User: The target is a jacalin-like lectin domain protein from an unclassified Methanothrix. Its sequence, possibly just one domain, is: MARRLLRALMALIFLLQLTGSGLGDSAQTYRLGPSGGFGGSHFMDDPIPAGAHISKVVIHAGDYIDSIQLVYETADHAQIPLNRHGGTGGGVYEFVLGEGESIREIRGRCGDVVDSIQIATASTTSPAYGGPGGSREFVYQIPPGLELVGLWGQSGELLDALGIVLRPK

The starting minibinder is: DDEAKDELFEFALNVYYYFINYKDEEIDEEFLEIYLARAKEIKRKLEKFEDENREQYLEAIEDIQEFLEEELEKARQ

Modelled complex:
Amino acid sequence: MARRLLRALMALIFLLQLTGSGLGDSAQTYRLGPSGGFGGSHFMDDPIPAGAHISKVVIHAGDYIDSIQLVYETADHAQIPLNRHGGTGGGVYEFVLGEGESIREIRGRCGDVVDSIQIATASTTSPAYGGPGGSREFVYQIPPGLELVGLWGQSGELLDALGIVLRPK
Amino acid sequence: DDEAKDELFEFALNVYYYFINYKDEEIDEEFLEIYLARAKEIKRKLEKFEDENREQYLEAIEDIQEFLEEELEKARQ
């Protein structure tokens, strides 16, 4: 059943790794999702520059996710925030990545909005931010050979929907 | 050019993630019809593609198309 689909995806990833140029140039990104509702307005981060890495995730949350924001660190150690997606309600939480750490998974619950988010690296899993609602679960597991370089989705006063933007390493 | 390869990869990723995330839920017939139409569009682009791995890309999209066709048939029963 799903073996045919997994086989196709694994074959494509293998071709990406074998050729070194992958399925496009190194600037090409791929969007997954989004998960959530249709309210708010569309957003999409510009991908972080080559040589930069995600250093922190800032989340505003209460009973729902009010907003999410990525911060990246440049090669010369400057901390550069991307746009905040959503409002400033709720409490403020930060998930700080250590040296050499990368996000491997973003999961949560959603419905008309994103109700909760939990972030994991190889060594650390955040608390679940947000509230207990949402009729659907979403899981973004980042495949080997790809890296998180931005977010996309829908937002307004809250984070209505969340997707991820990936780029070949 | 590389546009068809990038479309194929993004599409494959999204079909796979959708199936994983909704594994306990009935897959919506309308969703399957939309994705099947997209698969056919990508296949047409790949048929015109000049790349040494063209046949491997075609095999991949054909596997995805067959998966979607099987799921659509199940949804209609």
């Amino acid at each position: 059943m799903a073996r045919r689909l997994l086989r196709a995806l694994m074959a494509l990833i293998f071709l990406l790794q074998l050729t070194g140029s992958g399925l496009g140039d190194s600037a090409q990104t791929y969007r997954l999702g989004p998960s959530g509702g249709f309210g708010g307005s569309h957003f999409m981060d510009d991908p972080i520059p080559a040589g930069a890495h995600i250093s922190k995730v800032v989340i505003h949350a209460g009973d729902y996710i009010d907003s999410i924001q990525l911060v990246y660190e440049t090669a010369d150690h400057a901390q550069i925030p991307l746009n905040r997606h959503g409002g400033t309600g709720g409490g403020v939480y930060e998930f700080v990545l250590g040296e050499g750490e990368s996000i491997r998974e973003i999961r949560g619950r959603c419905g008309d909005v994103v109700d909760s988010i939990q972030i994991a690296t190889a060594s650390t899993t955040s608390p679940a931010y947000g509230g207990p609602g949402g009729s659907r679960e979403f899981v973004y597991q980042i495949p080997p050979g790809l890296e998180l370089v931005g977010l996309w989705g829908q937002s307004g006063e809250l984070l209505d929907a969340l997707g991820i933007v990936l780029r070949p390493k | 050019d590389d546009e068809a390869k990038d479309e194929l990869f993004e599409f494959a990723l999204n079909v796979y993630y959708y199936f994983i995330n909704y594994k306990d839920e009935e897959i919506d017939e309308e969703f399957l019809e939309i994705y099947l139409a997209r698969a056919k569009e990508i296949k047409r682009k790949l048929e015109k593609f000049e790349d040494e791995n063209r046949e491997q890309y075609l095999e991949a999209i054909e596997d995805i198309q067959e998966f979607l066709e099987e799921e659509l048939e199940k949804a209609r029963q």

Where does it sit?

Reply: Against the target's leucine-rich N-terminal helix and the neighbouring strands around Tyr30 and Tyr140. The binder's first helix meets both surfaces, while its third lies along the target helix. Every structure and effect on binding here comes from a computational model, not from measurement. Each variant is compared with its parent, the best design so far.

User: Binder Asn14, in the first helix, hydrogen-bonds to the backbone of target Arg31 and Gly33 and touches Leu32. What does N14S do?

Reply: Predicted affinity decreases, and the model cannot place the variant reliably. Serine may be too short to reach that backbone. The starting design remains the parent.

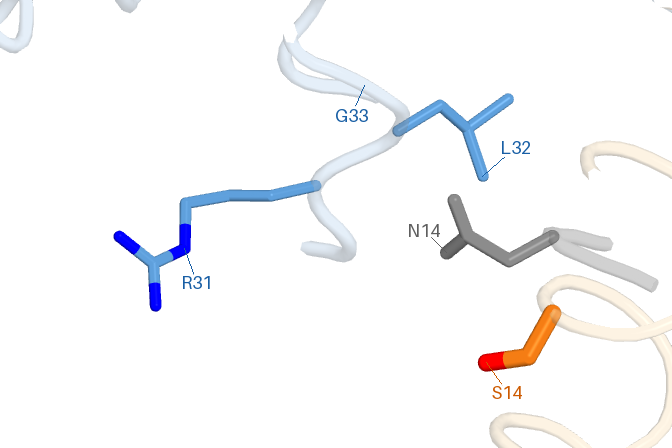
N14S near target Arg31, Leu32 and Gly33, with the old side chain gray, the new one orange and target residues blue. In every panel, a dashed line is a polar contact in that particular model; the text follows the consensus of the predictions, so the two can differ.

User: Further along, binder Asn21 rests on target Val139 and hydrogen-bonds to its backbone. What about N21Q?

Reply: Predicted affinity is higher, and this becomes the parent. Gln21 only grazes target Val139 and Gln141, but binder Tyr18 gains backbone hydrogen bonds with target Gly33 and Pro34. The benefit may come from a shift in how the helix sits.

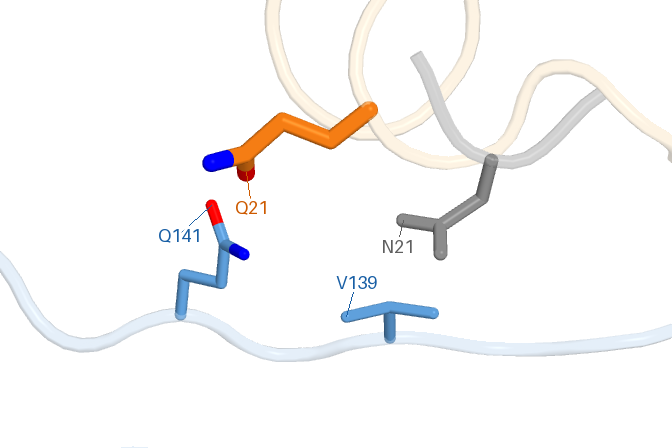
N21Q near target Val139 and Gln141, with the old binder laid onto the new pose.

User: Binder Leu13 nestles among target Leu9, Tyr30 and Leu146. How does L13S fare?

Reply: Predicted affinity decreases sharply, with no dependable pose, so the mutation is dropped. A small polar side chain probably leaves this hydrophobic patch unfilled.

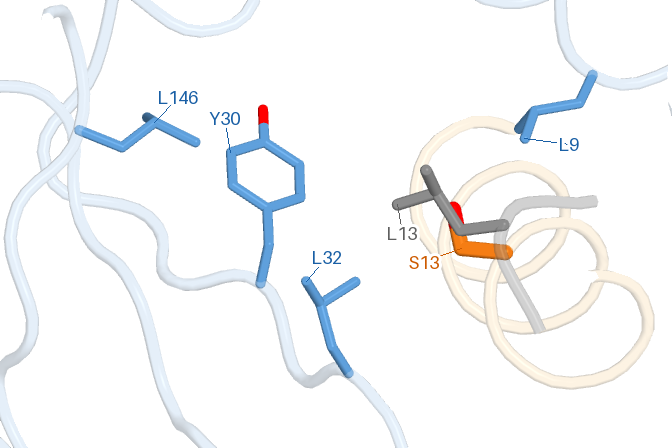
L13S with target Leu9, Tyr30, Leu32 and Leu146.

User: And E25I? Binder Glu25 is in a loop and makes no lasting target contact.

Reply: Predicted affinity is much lower, and the placement is uncertain. The contacts do not explain this, and the parent stays.

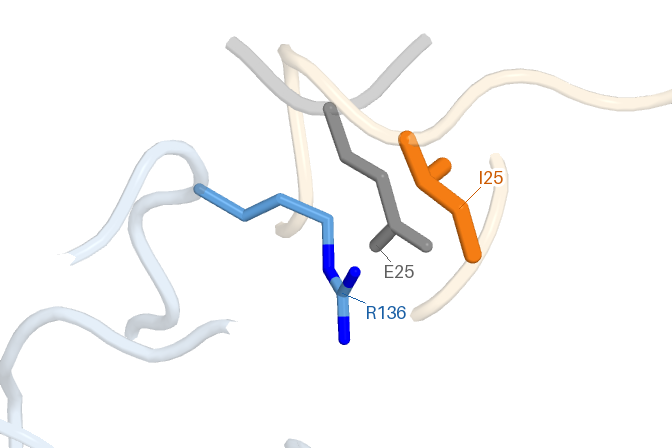
E25I near target Arg136.

User: Consider N14W+F19W+Y22I. Binder Asn14 still bonds to the target backbone, Phe19 has no stable contact, and Tyr22, in a loop, lies against target Glu137 and Phe138.

Reply: This variant is set aside, with far lower predicted affinity and no trustworthy pose. Tryptophan could crowd the strand at position 14, or the Tyr22 ring could be missed, but no single mutation can be blamed.

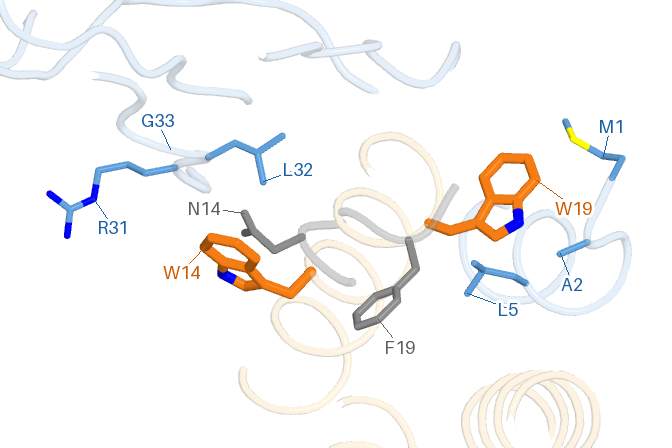
N14W+F19W with target Met1, Ala2, Leu5, Arg31, Leu32 and Gly33.

User: Binder Phe9 sits between the target helix, at Leu12, Ile13 and Leu16, and target Tyr30. What happens with F9W?

Reply: There is a large decrease in predicted affinity, and no clear binding mode emerges. Tryptophan is likely too bulky for the space between helix and strand, so the parent is unchanged.

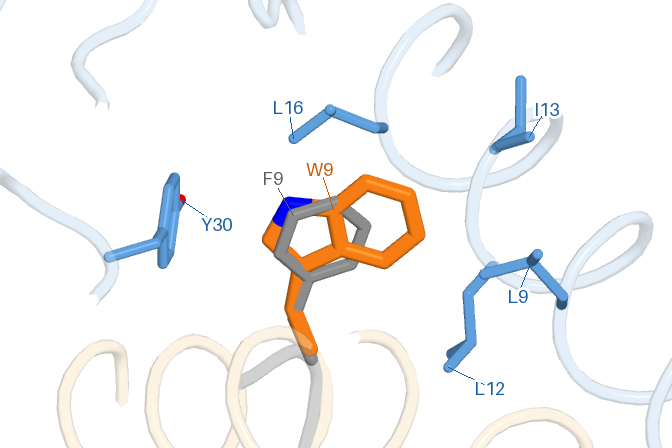
F9W with target Leu9, Leu12, Ile13, Leu16 and Tyr30.

User: What about D6H+L13E+F19R? Binder Asp6 touches target Gln28 and hydrogen-bonds to Tyr30, Leu13 fills the hydrophobic patch, and Phe19 lacks a steady partner.

Reply: Predicted affinity is far lower and the pose unresolved, so none of these is kept. A charge among the target's leucines makes L13E the main suspect, in line with L13S, though this variant does not isolate it.

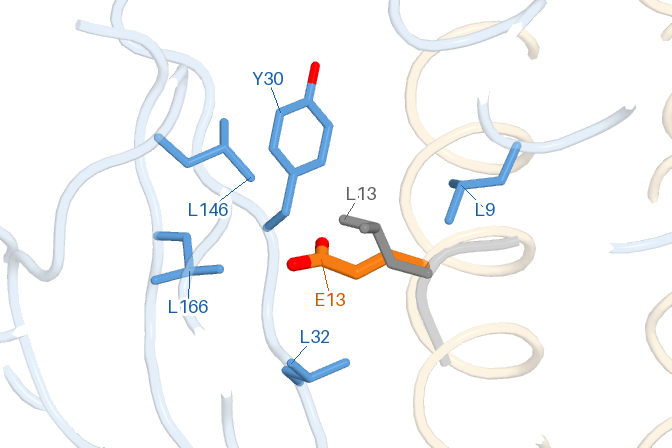
L13E with target Leu9, Tyr30, Leu32, Leu146 and Leu166, the variant laid onto the earlier design's pose.

User: Binder Glu10 leans on target Tyr30 and engages Arg31 through both a salt bridge and a backbone hydrogen bond. What does E10D give?

Reply: Much lower predicted affinity, without a reliable placement. Aspartate keeps the charge but is one carbon shorter, which suggests that reach matters here. The parent keeps Glu10.

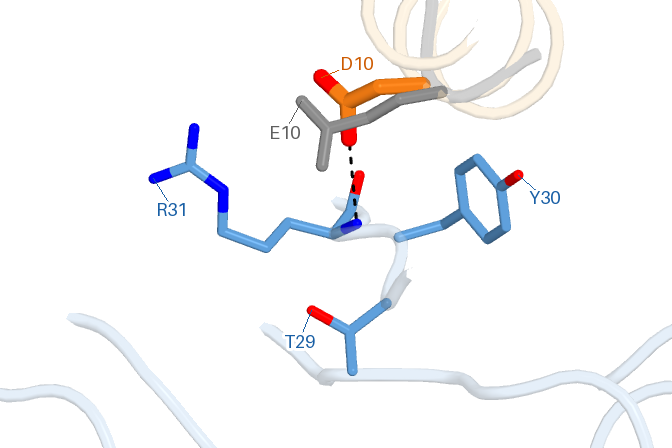
E10D with target Thr29, Tyr30 and Arg31.

User: How about F9L+E10Q+Y17H? Binder Phe9 and Glu10 have the contacts just described, while Tyr17 touches target Leu32, Val139 and Tyr140 and hydrogen-bonds to Ser35.

Reply: Predicted affinity increases greatly, making this the parent. Binder Leu9 contacts target Leu16 and Tyr30. Gln10 loses the salt bridge but retains target Tyr30 and the Arg31 backbone bond. Binder His17 stays against target Leu32 and Tyr140 and hydrogen-bonds to the Val139 backbone.

Elsewhere, binder Leu13, Tyr16 and Phe19 gain contacts with target Pro143, Ala2 and Leu5 respectively, while binder Asn14 loses its strand contacts. Smaller side chains at 9 and 17 may let the helix settle differently, but the credit belongs to the three mutations together.

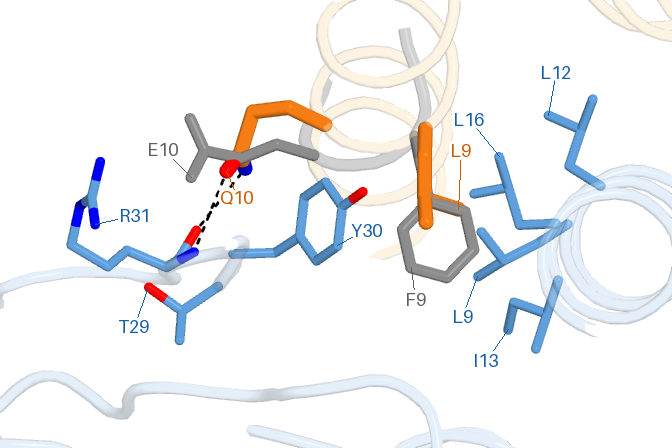
F9L+E10Q with target Leu12, Ile13, Leu16, Tyr30 and Arg31.

User: Binder Tyr16 now covers target Ala2, Leu5, Leu6 and Leu9 and hydrogen-bonds to Gln141. What does Y16V do?

Reply: It lowers predicted affinity, so tyrosine stays. Of those target residues, valine reaches only Leu5 and Leu9, and binder Gln21 also loses a hydrogen bond to the target Glu137 backbone. The long ring and its hydroxyl probably help by spanning the target's helix and strand.

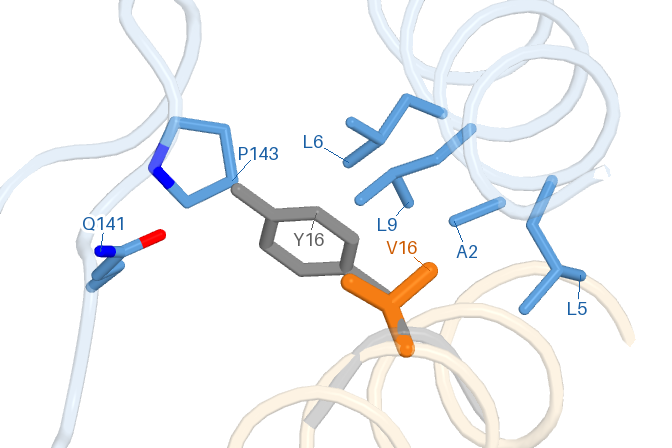
Y16V with target Ala2, Leu5, Leu6, Leu9, Gln141 and Pro143.

User: Take A12I+F19L+Y57V. Binder Ala12 brushes target Leu9 and Leu12, Phe19 touches Met1 and Leu5, and Tyr57, in the third helix, meets target Leu12 and Leu15.

Reply: Predicted affinity is about the same, and the parent stands. Binder Ile12 rests on target Leu9, and Leu19 on Ala2 and Leu5, but Val57 hardly reaches the helix. Binder Tyr16 also loses target Leu5 and Leu9. Gains and losses may cancel.

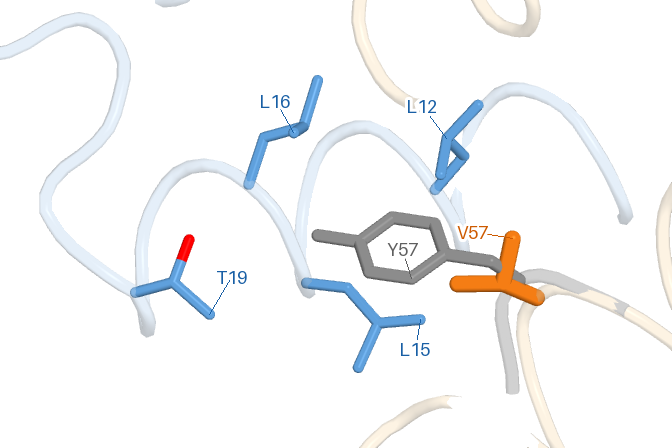
Y57V with target Leu12, Leu15, Leu16 and Thr19.

User: What about D6H alone? Binder Asp6 contacts target Gln28 and hydrogen-bonds to Tyr30.

Reply: Predicted affinity increases, and the variant takes over as parent. His6 lies against target Gln28 and Tyr30 and hydrogen-bonds to the Thr29 backbone, while binder Leu9 gains target Ile13. A ring that can both pack and hydrogen-bond seems to suit this strand. That also points away from D6H as the cause of the earlier triple's decrease, although the parent differed.

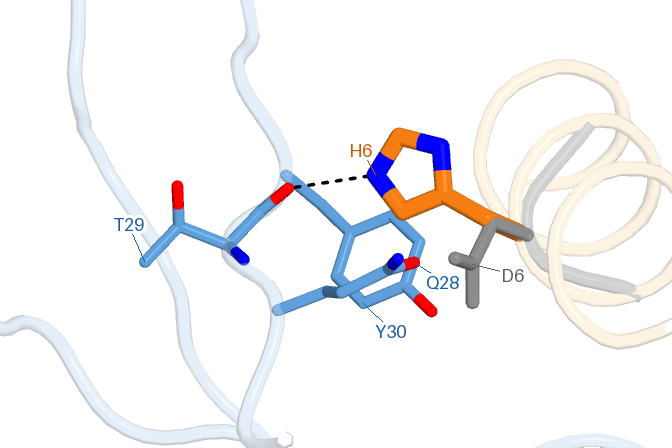
D6H with target Gln28, Thr29 and Tyr30.

User: Binder Glu73, in the third helix, has no persistent target contact. What does E73A change?

Reply: Predicted affinity is essentially unchanged. Alanine makes no steady contact either, as fits a position outside the interface, and it is not adopted.

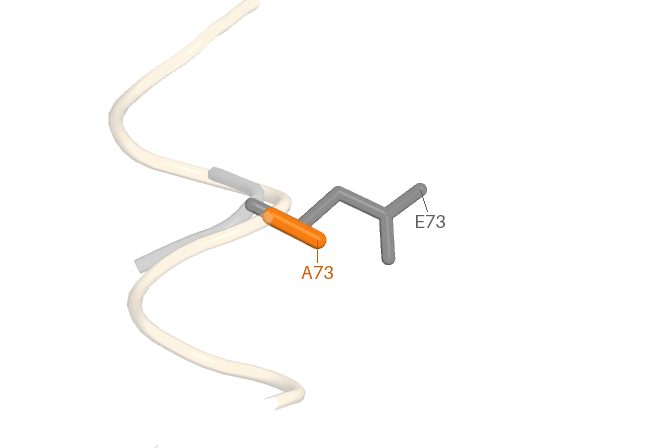
E73A, with no target residue close enough to be drawn.

User: And A12G, where binder Ala12 only skims target Leu9 and Leu12?

Reply: The parent stays, as predicted affinity holds about level. Glycine just brushes target Leu9, and binder Tyr16 picks up target Pro143. The methyl group apparently contributes little.

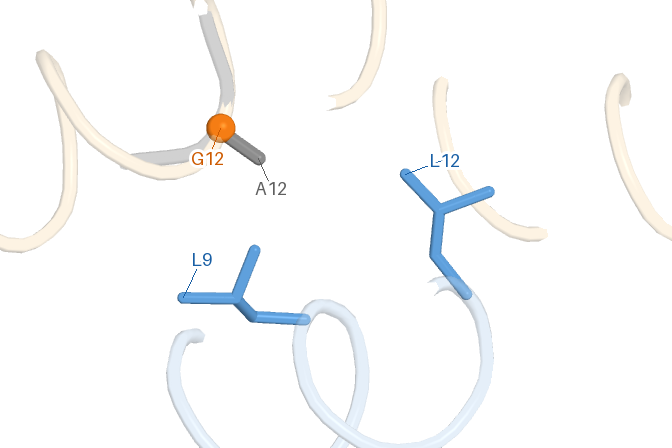
A12G with target Leu9 and Leu12.

User: What of A12G+E55D+F67V? Binder Ala12 has those same light contacts. In the third helix, Glu55 has no steady partner and Phe67 touches target Met1, Arg4 and Leu5.

Reply: Predicted affinity is again similar, and the variant is not carried forward. Binder Gly12 behaves as before, Asp55 stays out of contact, and Val67 meets the same target residues as phenylalanine. An aromatic ring seems unnecessary there, at least in this combination.

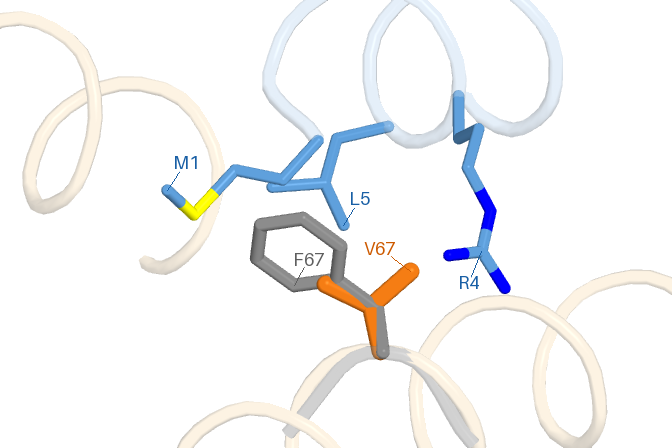
F67V with target Met1, Arg4 and Leu5.

User: Which design is best overall?

Reply: The one carrying D6H+F9L+E10Q+Y17H+N21Q, with a confidently modelled interface and much higher predicted affinity than the start. Its sequence is: DDEAKHELLQFALNVYHYFIQYKDEEIDEEFLEIYLARAKEIKRKLEKFEDENREQYLEAIEDIQEFLEEELEKARQ

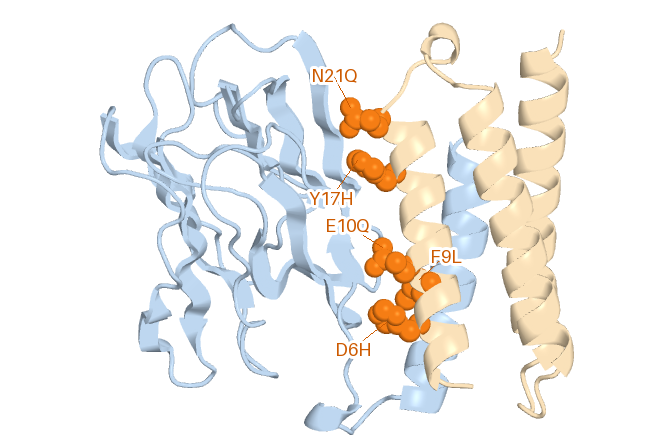
The whole final complex, with the target pale blue, the binder pale orange and side chains that differ from the start as orange spheres.

User: So what does this target want from a binder?

Reply: The predictions favor a first helix with a hydrophobic centre flanked by hydrogen bonds to the target's strands. Binder Leu13 fills the patch formed by target Leu9, Leu32, Pro143, Leu146 and Leu166. Position 9 suits a moderately sized hydrophobic residue, and position 16 a tyrosine linking the target helix to Gln141.

Around them, the predictions favor neutral polar side chains that reach the target backbone: binder His6 to Thr29, Gln10 to Arg31, His17 to Val139 and, in the final model, Gln21 to Glu137 and Val139. Leu9, Gln10 and His17 are supported only as a group. The binder's third helix adds hydrophobic cover through Tyr57, Ala60, Ile64 and Phe67, plus a salt bridge from Glu70 to target Arg4. Binder positions 12 and 73 look tolerant.

The predictions argue against a small polar or, probably, charged residue at binder position 13, tryptophan at 9, and shorter side chains at 10 and 16. Serine at 14 and isoleucine at 25 also lower predicted affinity in the earlier parents, the latter a warning that even a position without steady contacts is not always free to change.